The target is a HEAT repeat domain-containing protein from Pseudomonas.

Target sequence: MDANNPALDALIKVLKDKNEDPEVRVGAAVGLGHAGGPKALEALQAVLIHFSSSPAEIRAATAIAIGQLIGRETGDVTAAPRTQE

Starting antibody Fv, numbered sequentially along each chain: VH: EVQLQESGPSLVKPSQTLSLTCSVTGDSVTSKHWSWIRKFPGNKLEYMGYISKTGSALYHPSLKSRISITRDTSKNQYYLQLNSVTTEDTATYYCASERLDVWGAGTTVTVSS VL: DIVLTQSPATLSVTPGDSVSLSCRASQSVDFFLHWYQQKSHESPRLLIKYANELQSGIPSRFSGSGSGTDFTLSINSVETEDFGMYFCQQSQAELYTFGGGTKLEIK

Predicted complex (target, then binder):
Amino acid sequence: MDANNPALDALIKVLKDKNEDPEVRVGAAVGLGHAGGPKALEALQAVLIHFSSSPAEIRAATAIAIGQLIGRETGDVTAAPRTQE
Amino acid sequence: EVQLQESGPSLVKPSQTLSLTCSVTGDSVTSKHWSWIRKFPGNKLEYMGYISKTGSALYHPSLKSRISITRDTSKNQYYLQLNSVTTEDTATYYCASERLDVWGAGTTVTVSS
Amino acid sequence: DIVLTQSPATLSVTPGDSVSLSCRASQSVDFFLHWYQQKSHESPRLLIKYANELQSGIPSRFSGSGSGTDFTLSINSVETEDFGMYFCQQSQAELYTFGGGTKLEIK
């Protein structure tokens, strides 16, 4: 579906880099939530499922990013013309 | 340049505790996550766990009741302790950097009567 | 655990042959799949990281491909120093797992 995106891959690598500064990892999670798409979603979900030892701030940022990503994509699907008031 | 060197006994009796040391040079034991891996006879590799930059650890679920990974920041070393060993714990034990791009030479431990 | 299944278990080849080694994951590991070589009496050596990135110092006859669940390590024109064990390893999860290995041996 999506073409390879080196910038997206770089964010995913940063998110999962246990040796990276937590604030930078939070930024990667936020960036992935904004970028969207199935690859970003898979990476964010993997952190919650497979990185349960991550600091709370990383897990929280990841959960928020997933919510934003899903909400935007759901909103895009349901963003049919709305009735004007 | 980061270098890792394992040390400890080559022979341990069943039911005893296996204790190994990894000496880290060229980096601080507190700057990164550090791992223990073992290779069984028959070439099966098992990731045993890591110690984090802050000193907490993650363990393989099958080992969780018997394993401890700790460190001594003043000696720049981290340690593996495996309790209640059996012959099935006979393996070559490696320490490695978290990304598994730097490995120690390995130390072979035989568990036998 | 994410299970990695390598095939074949053994490859017997003549130097100069080109070969491909397979690694299949029980669930998606995205591009978080790495390849190692281990020769007798040596520690594992990282060859390929993130499915297709050649590690510094590794000869260009090694290459990796795949994503998700199916991955391949290719060696173009096997040399005598290439014989040994090859392992895949995933870092999609914080609990890393390894494949069972493929032995590359001289025919």

All structures and binding changes described here are computational predictions, not experimental observations.

## Design 1: VH His33

Putting proline in place of VH His33 should make binding tighter. In CDR-H1, histidine rests against target Lys18 and hydrogen-bonds to target Asn19 through both side chain and backbone. Proline gives up these bonds but fits against both residues. VH Glu98 gains a hydrogen bond to Asn19, and VH Arg99 takes over packing there from VH Lys32 and Lys53. The compact ring may let this target loop settle more favorably. This design becomes the parent, the basis for further substitutions.

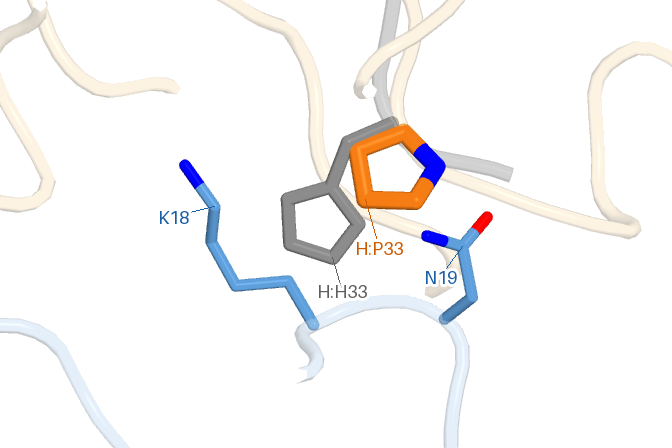
Proline (orange) in place of VH His33 (gray), with target Lys18 and Asn19 (blue). These views use one predicted model apiece and draw its polar contacts as dashes; only those that persist from model to model count as bonds in the text.

## Design 2: VL Phe32

The predicted binding change for glutamate in place of VL Phe32 is a large decrease. The CDR-L1 ring lies against target Ile12, Lys13 and Lys16, whereas the variant cannot be placed reliably. Lysines might seem to invite an acid, but their hydrocarbon stems, together with isoleucine, probably form a nonpolar patch. The parent is kept.

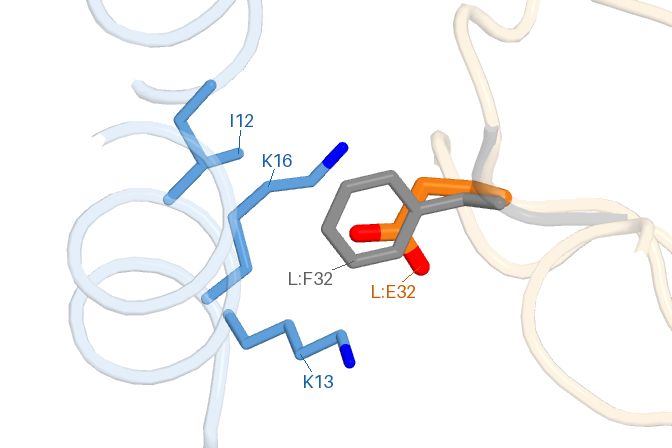
Glutamate in place of VL Phe32, overlaid on the parent's pose, with target Ile12, Lys13 and Lys16.

## Design 3: VH Glu98

Arginine in place of VH Glu98 pushes predicted binding sharply downward. Although close to target Asp17, this CDR-H3 glutamate forms a salt bridge with target Lys18 and a hydrogen bond with Asn19. Arginine only grazes those two partners, and the antibody sits differently. Reversing the charge beside Lys18 is the likely cause, and the substitution is dropped.

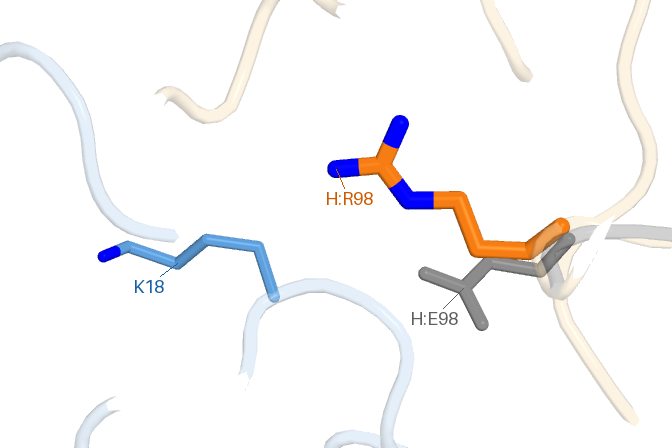
Arginine in place of VH Glu98, with target Lys18 and the parent overlaid on the new pose.

## Design 4: VH Leu58

Introducing lysine in place of VH Leu58 should make binding much weaker. The CDR-H2 leucine hardly reaches target Ser53, while lysine hydrogen-bonds to it. The contacts do not explain the loss, and the parent stands.

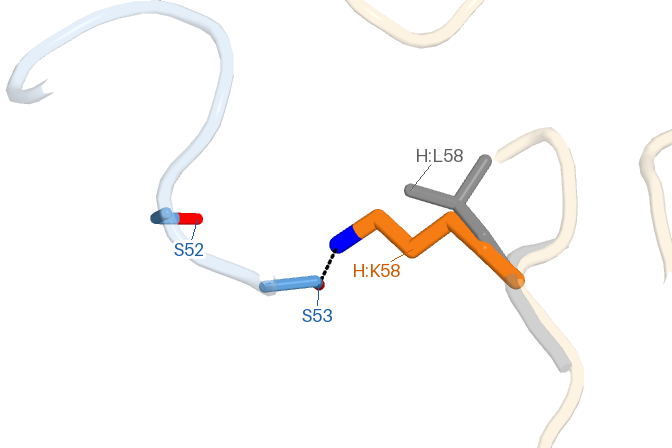
Lysine in place of VH Leu58, with target Ser52 and Ser53.

## Design 5: VL Ser28

For aspartate in place of VL Ser28, the computed change in binding is a steep decrease. A hydrogen bond from CDR-L1 to target Glu42 gives way to a probably repulsive pairing of acids. VL Asp30 exchanges its own proximity to Glu42 for a salt bridge with target Lys39, but target His50 loses its packing with VL Ala93 and its backbone bond to VL Glu94. Serine stays.

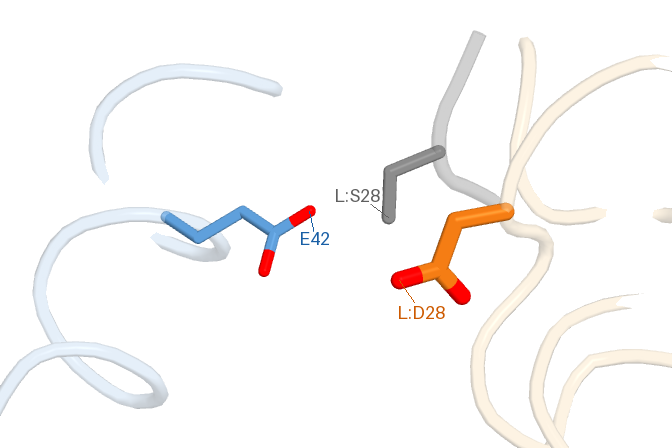
Aspartate in place of VL Ser28, with target Glu42.

## Design 6: VH Pro33, VL Phe31 and VL Tyr50

Together, tryptophan in place of VH Pro33, glutamate in place of VL Phe31 and aspartate in place of VL Tyr50 drive modelled binding far downward. In the parent, Phe31 covers target Asp9, Ile12, Lys13 and Lys39, Tyr50 of CDR-L2 leans on Lys13, and Pro33 meets Lys18 and Asn19. The variant has no dependable pose. Lost aromatic packing may contribute, though no substitution is isolated. None is retained.

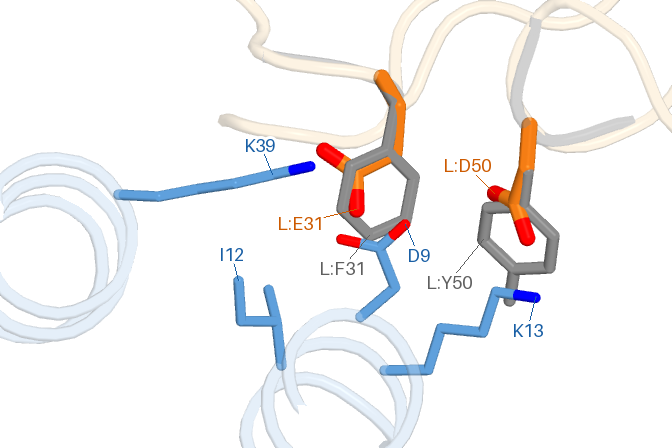
Glutamate and aspartate in place of VL Phe31 and Tyr50, overlaid on the parent's pose, with target Asp9, Ile12, Lys13 and Lys39.

## Design 7: VH Pro33, VL Asp30 and VL Ala93

Combining tryptophan in place of VH Pro33, phenylalanine in place of VL Asp30 and serine in place of VL Ala93 should weaken binding greatly. Tryptophan hydrogen-bonds with target Lys18 and Asn19, phenylalanine contacts target Ile12, Lys39, Glu42 and Ala43, and serine preserves packing against target His50. However, VL Ser28 loses its bond to Glu42, and VL Glu94 its bond to the backbone of target Ser53. The bulky rings may disturb their neighbors, but the effects cannot be separated here. The parent is unchanged.

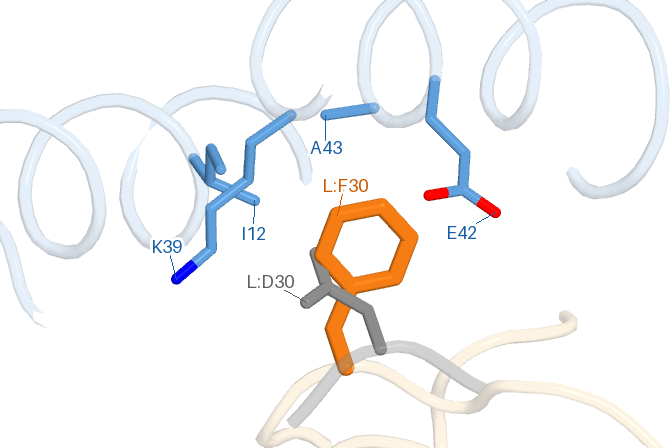
Phenylalanine in place of VL Asp30, with target Ile12, Lys39, Glu42 and Ala43.

## Design 8: Isoleucine at VL 94

The expected result of isoleucine in place of VL Glu94 is a large decrease in binding. This CDR-L3 glutamate nestles against target His50 and Phe51, bonds backbone to backbone with His50, and hydrogen-bonds to both the backbone and side chain of target Ser53. Isoleucine's side chain cannot accept hydrogen bonds, which may explain why its complex is poorly defined. Glutamate is kept.

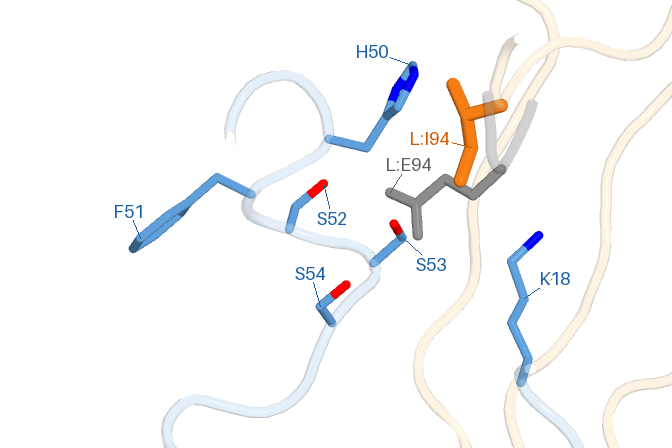
Isoleucine in place of VL Glu94, with target Lys18 and His50 through Ser54.

## Design 9: Tyrosine at VL 94

Tyrosine in place of VL Glu94 sends predicted binding steeply downward. No trustworthy pose emerges. Tyrosine can form hydrogen bonds, but its large ring probably cannot present the hydroxyl where the carboxylate meets target Ser53. The parent remains.

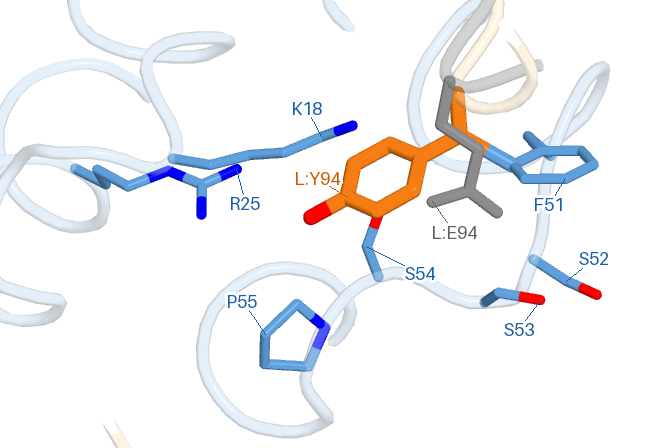
Tyrosine in place of VL Glu94, with target Lys18, Arg25 and Phe51 through Pro55.

## Design 10: Threonine at VL 94

Using threonine in place of VL Glu94 should make binding far weaker. Its placement is also uncertain. Threonine is polar but short and neutral, suggesting that the bonds to target Ser53 depend on reach, charge or both. It is discarded.

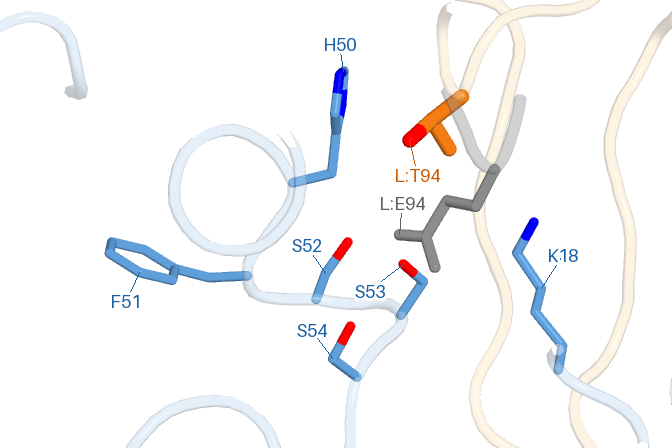
Threonine in place of VL Glu94, with target Lys18 and His50 through Ser54.

## Design 11: VL Phe31, Ser91 and Tyr96

With histidine in place of VL Phe31 and aspartate in place of both VL Ser91 and Tyr96, computed binding shows a large decrease. Phe31 packs broadly around target Ile12, while in CDR-L3 Ser91 only brushes target Lys16 and Phe51, and Tyr96 target Lys18. The variant's contacts cannot be assigned with confidence. The more polar ring or the added charges could be responsible, and all three substitutions are dropped.

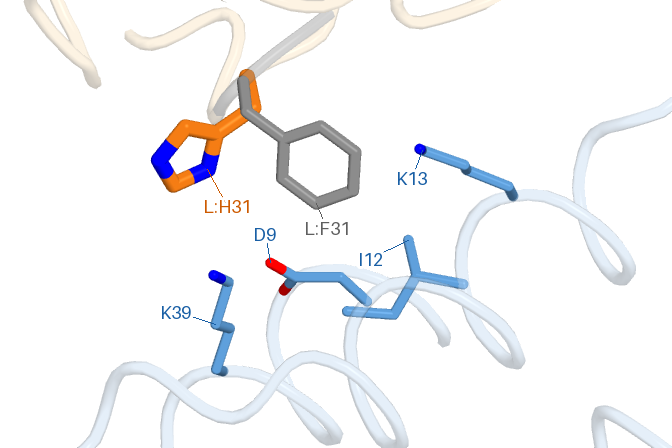
Histidine in place of VL Phe31, overlaid on the parent's pose, with target Asp9, Ile12, Lys13 and Lys39.

## Design 12: VL Ala93

On its own, serine in place of VL Ala93 pushes predicted binding upward. Both residues lie against target His50, and neighboring VL Gln92 loses a backbone hydrogen bond to target Lys16, so the contacts do not account for the gain. The same serine appears in design 7, showing how a combination can conceal a useful substitution. This design becomes the parent.

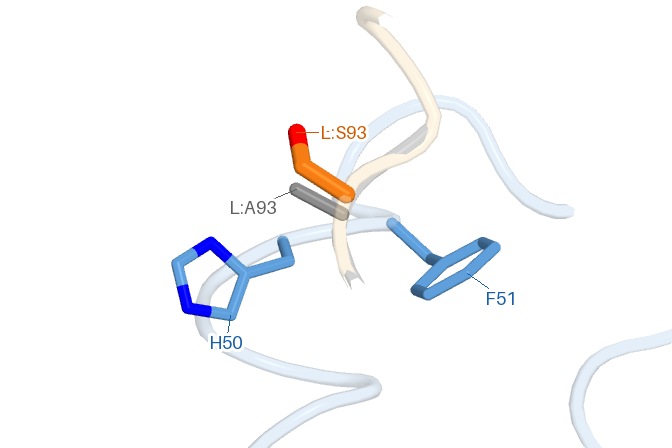
Serine in place of VL Ala93, with target His50 and Phe51.

## Design 13: Phenylalanine at VL 94

Putting phenylalanine in place of VL Glu94 should make binding much weaker. The variant has no reliable orientation. A ring could in principle pack with target His50 and Phe51, but it cannot supply the side-chain bonds to target Ser53, which appear to matter more. Glutamate stays.

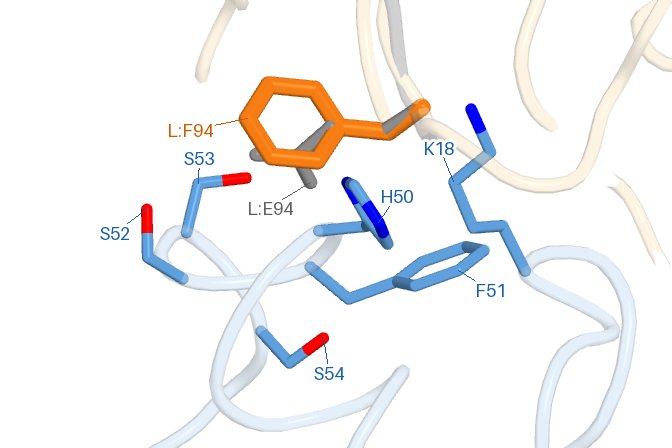
Phenylalanine in place of VL Glu94, overlaid on the parent's pose, with target Lys18 and His50 through Ser54.

## Design 14: VL Phe31

The modelled binding change for valine in place of VL Phe31 is a large decrease. The new contacts are uncertain, but valine is probably too small to span target Asp9, Ile12, Lys13 and Lys39 as the CDR-L1 ring does. Nonpolar character alone seems insufficient, and the parent is kept.

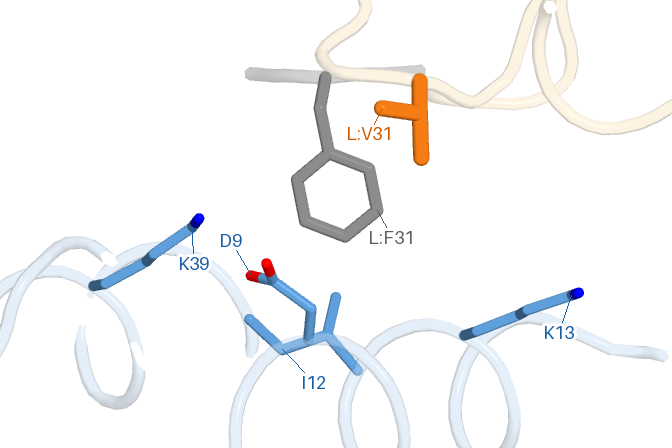
Valine in place of VL Phe31, with target Asp9, Ile12, Lys13 and Lys39.

## Design 15: VH Thr54, VL Asn52 and VL Gln92

Aspartate in place of VH Thr54, serine in place of VL Asn52 and asparagine in place of VL Gln92 together move predicted binding upward. The first two positions, in CDR-H2 and CDR-L2, make no lasting target contact before or after. In CDR-L3, the shorter amide keeps the hydrogen bond to target Lys16. VL Glu94 gains a backbone hydrogen bond to target Lys18 and trades packing against target His50 for Ser53. The loop may be better seated, although no single substitution can be credited. All three enter the parent.

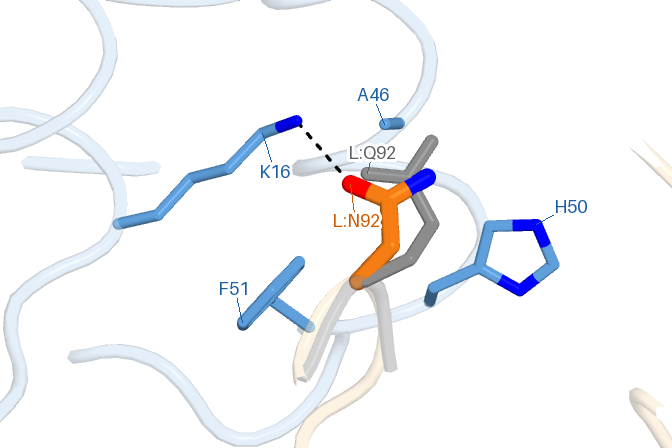
Asparagine in place of VL Gln92, with target Lys16, Ala46, His50 and Phe51.

## Design 16: VL Gln27

Introducing proline in place of VL Gln27 should leave binding about the same. Either CDR-L1 residue only skims target His50. New contacts join VH Leu58 to target Ser53, VL Ile2 to target His50 and VL Glu94 to the backbone of target Ser52, without evident benefit. The parent is retained.

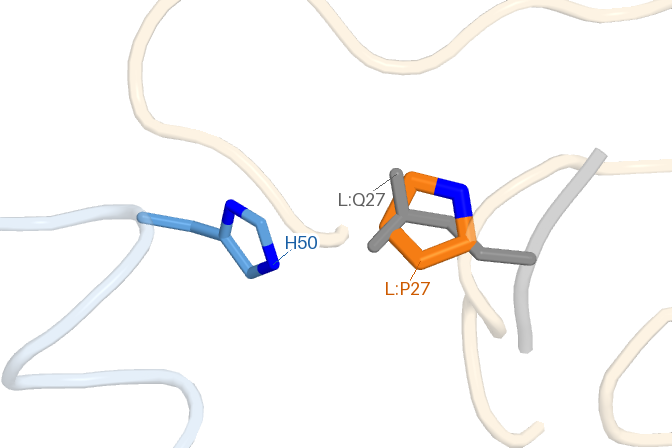
Proline in place of VL Gln27, with target His50.

## What the predictions favor

The best is design 15, which carries VH Pro33 and Asp54 with VL Ser52, Asn92 and Ser93. Its interface is confidently modelled, and it is predicted to bind far better than the starting antibody.

Final sequence: VH: EVQLQESGPSLVKPSQTLSLTCSVTGDSVTSKPWSWIRKFPGNKLEYMGYISKDGSALYHPSLKSRISITRDTSKNQYYLQLNSVTTEDTATYYCASERLDVWGAGTTVTVSS VL: DIVLTQSPATLSVTPGDSVSLSCRASQSVDFFLHWYQQKSHESPRLLIKYASELQSGIPSRFSGSGSGTDFTLSINSVETEDFGMYFCQQSNSELYTFGGGTKLEIK

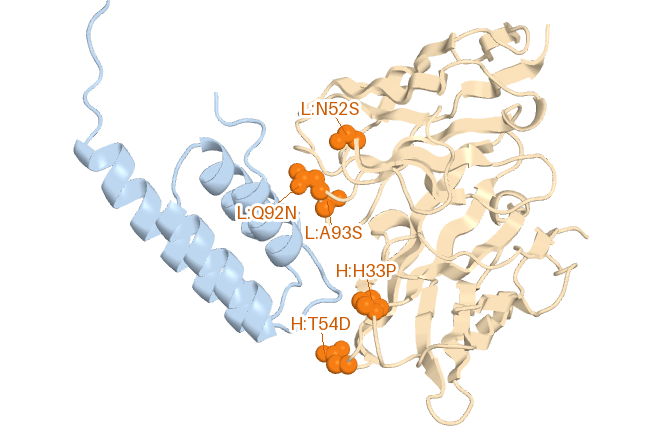
The final complex, with the target pale blue, the antibody pale orange and the substituted side chains as orange spheres.

The predictions favor aromatic rings at VL 31 and 32 over the helical surface around target Ile12 and Lys13, where VL Tyr50 adds packing and VL Glu53 a salt bridge. At the target loop holding Lys18 and Asn19, they favor compact proline at VH 33 and an acid at VH 98, while VH Arg99 and Lys53 pair with target Asp17 and Asp21. In CDR-L3, the preferred arrangement is an amide at VL 92 for target Lys16, serine at VL 93 against target His50, and glutamate at VL 94 for target Ser53.

They disfavor shrinking VL Phe31, placing an acid at VL 28 or 32, placing a positive charge at VH 58 or 98, and exchanging VL Glu94 for a nonpolar, aromatic or short polar residue. Additional contacts do not by themselves improve predicted binding, so preserving the aromatic packing and these polar pairings comes first.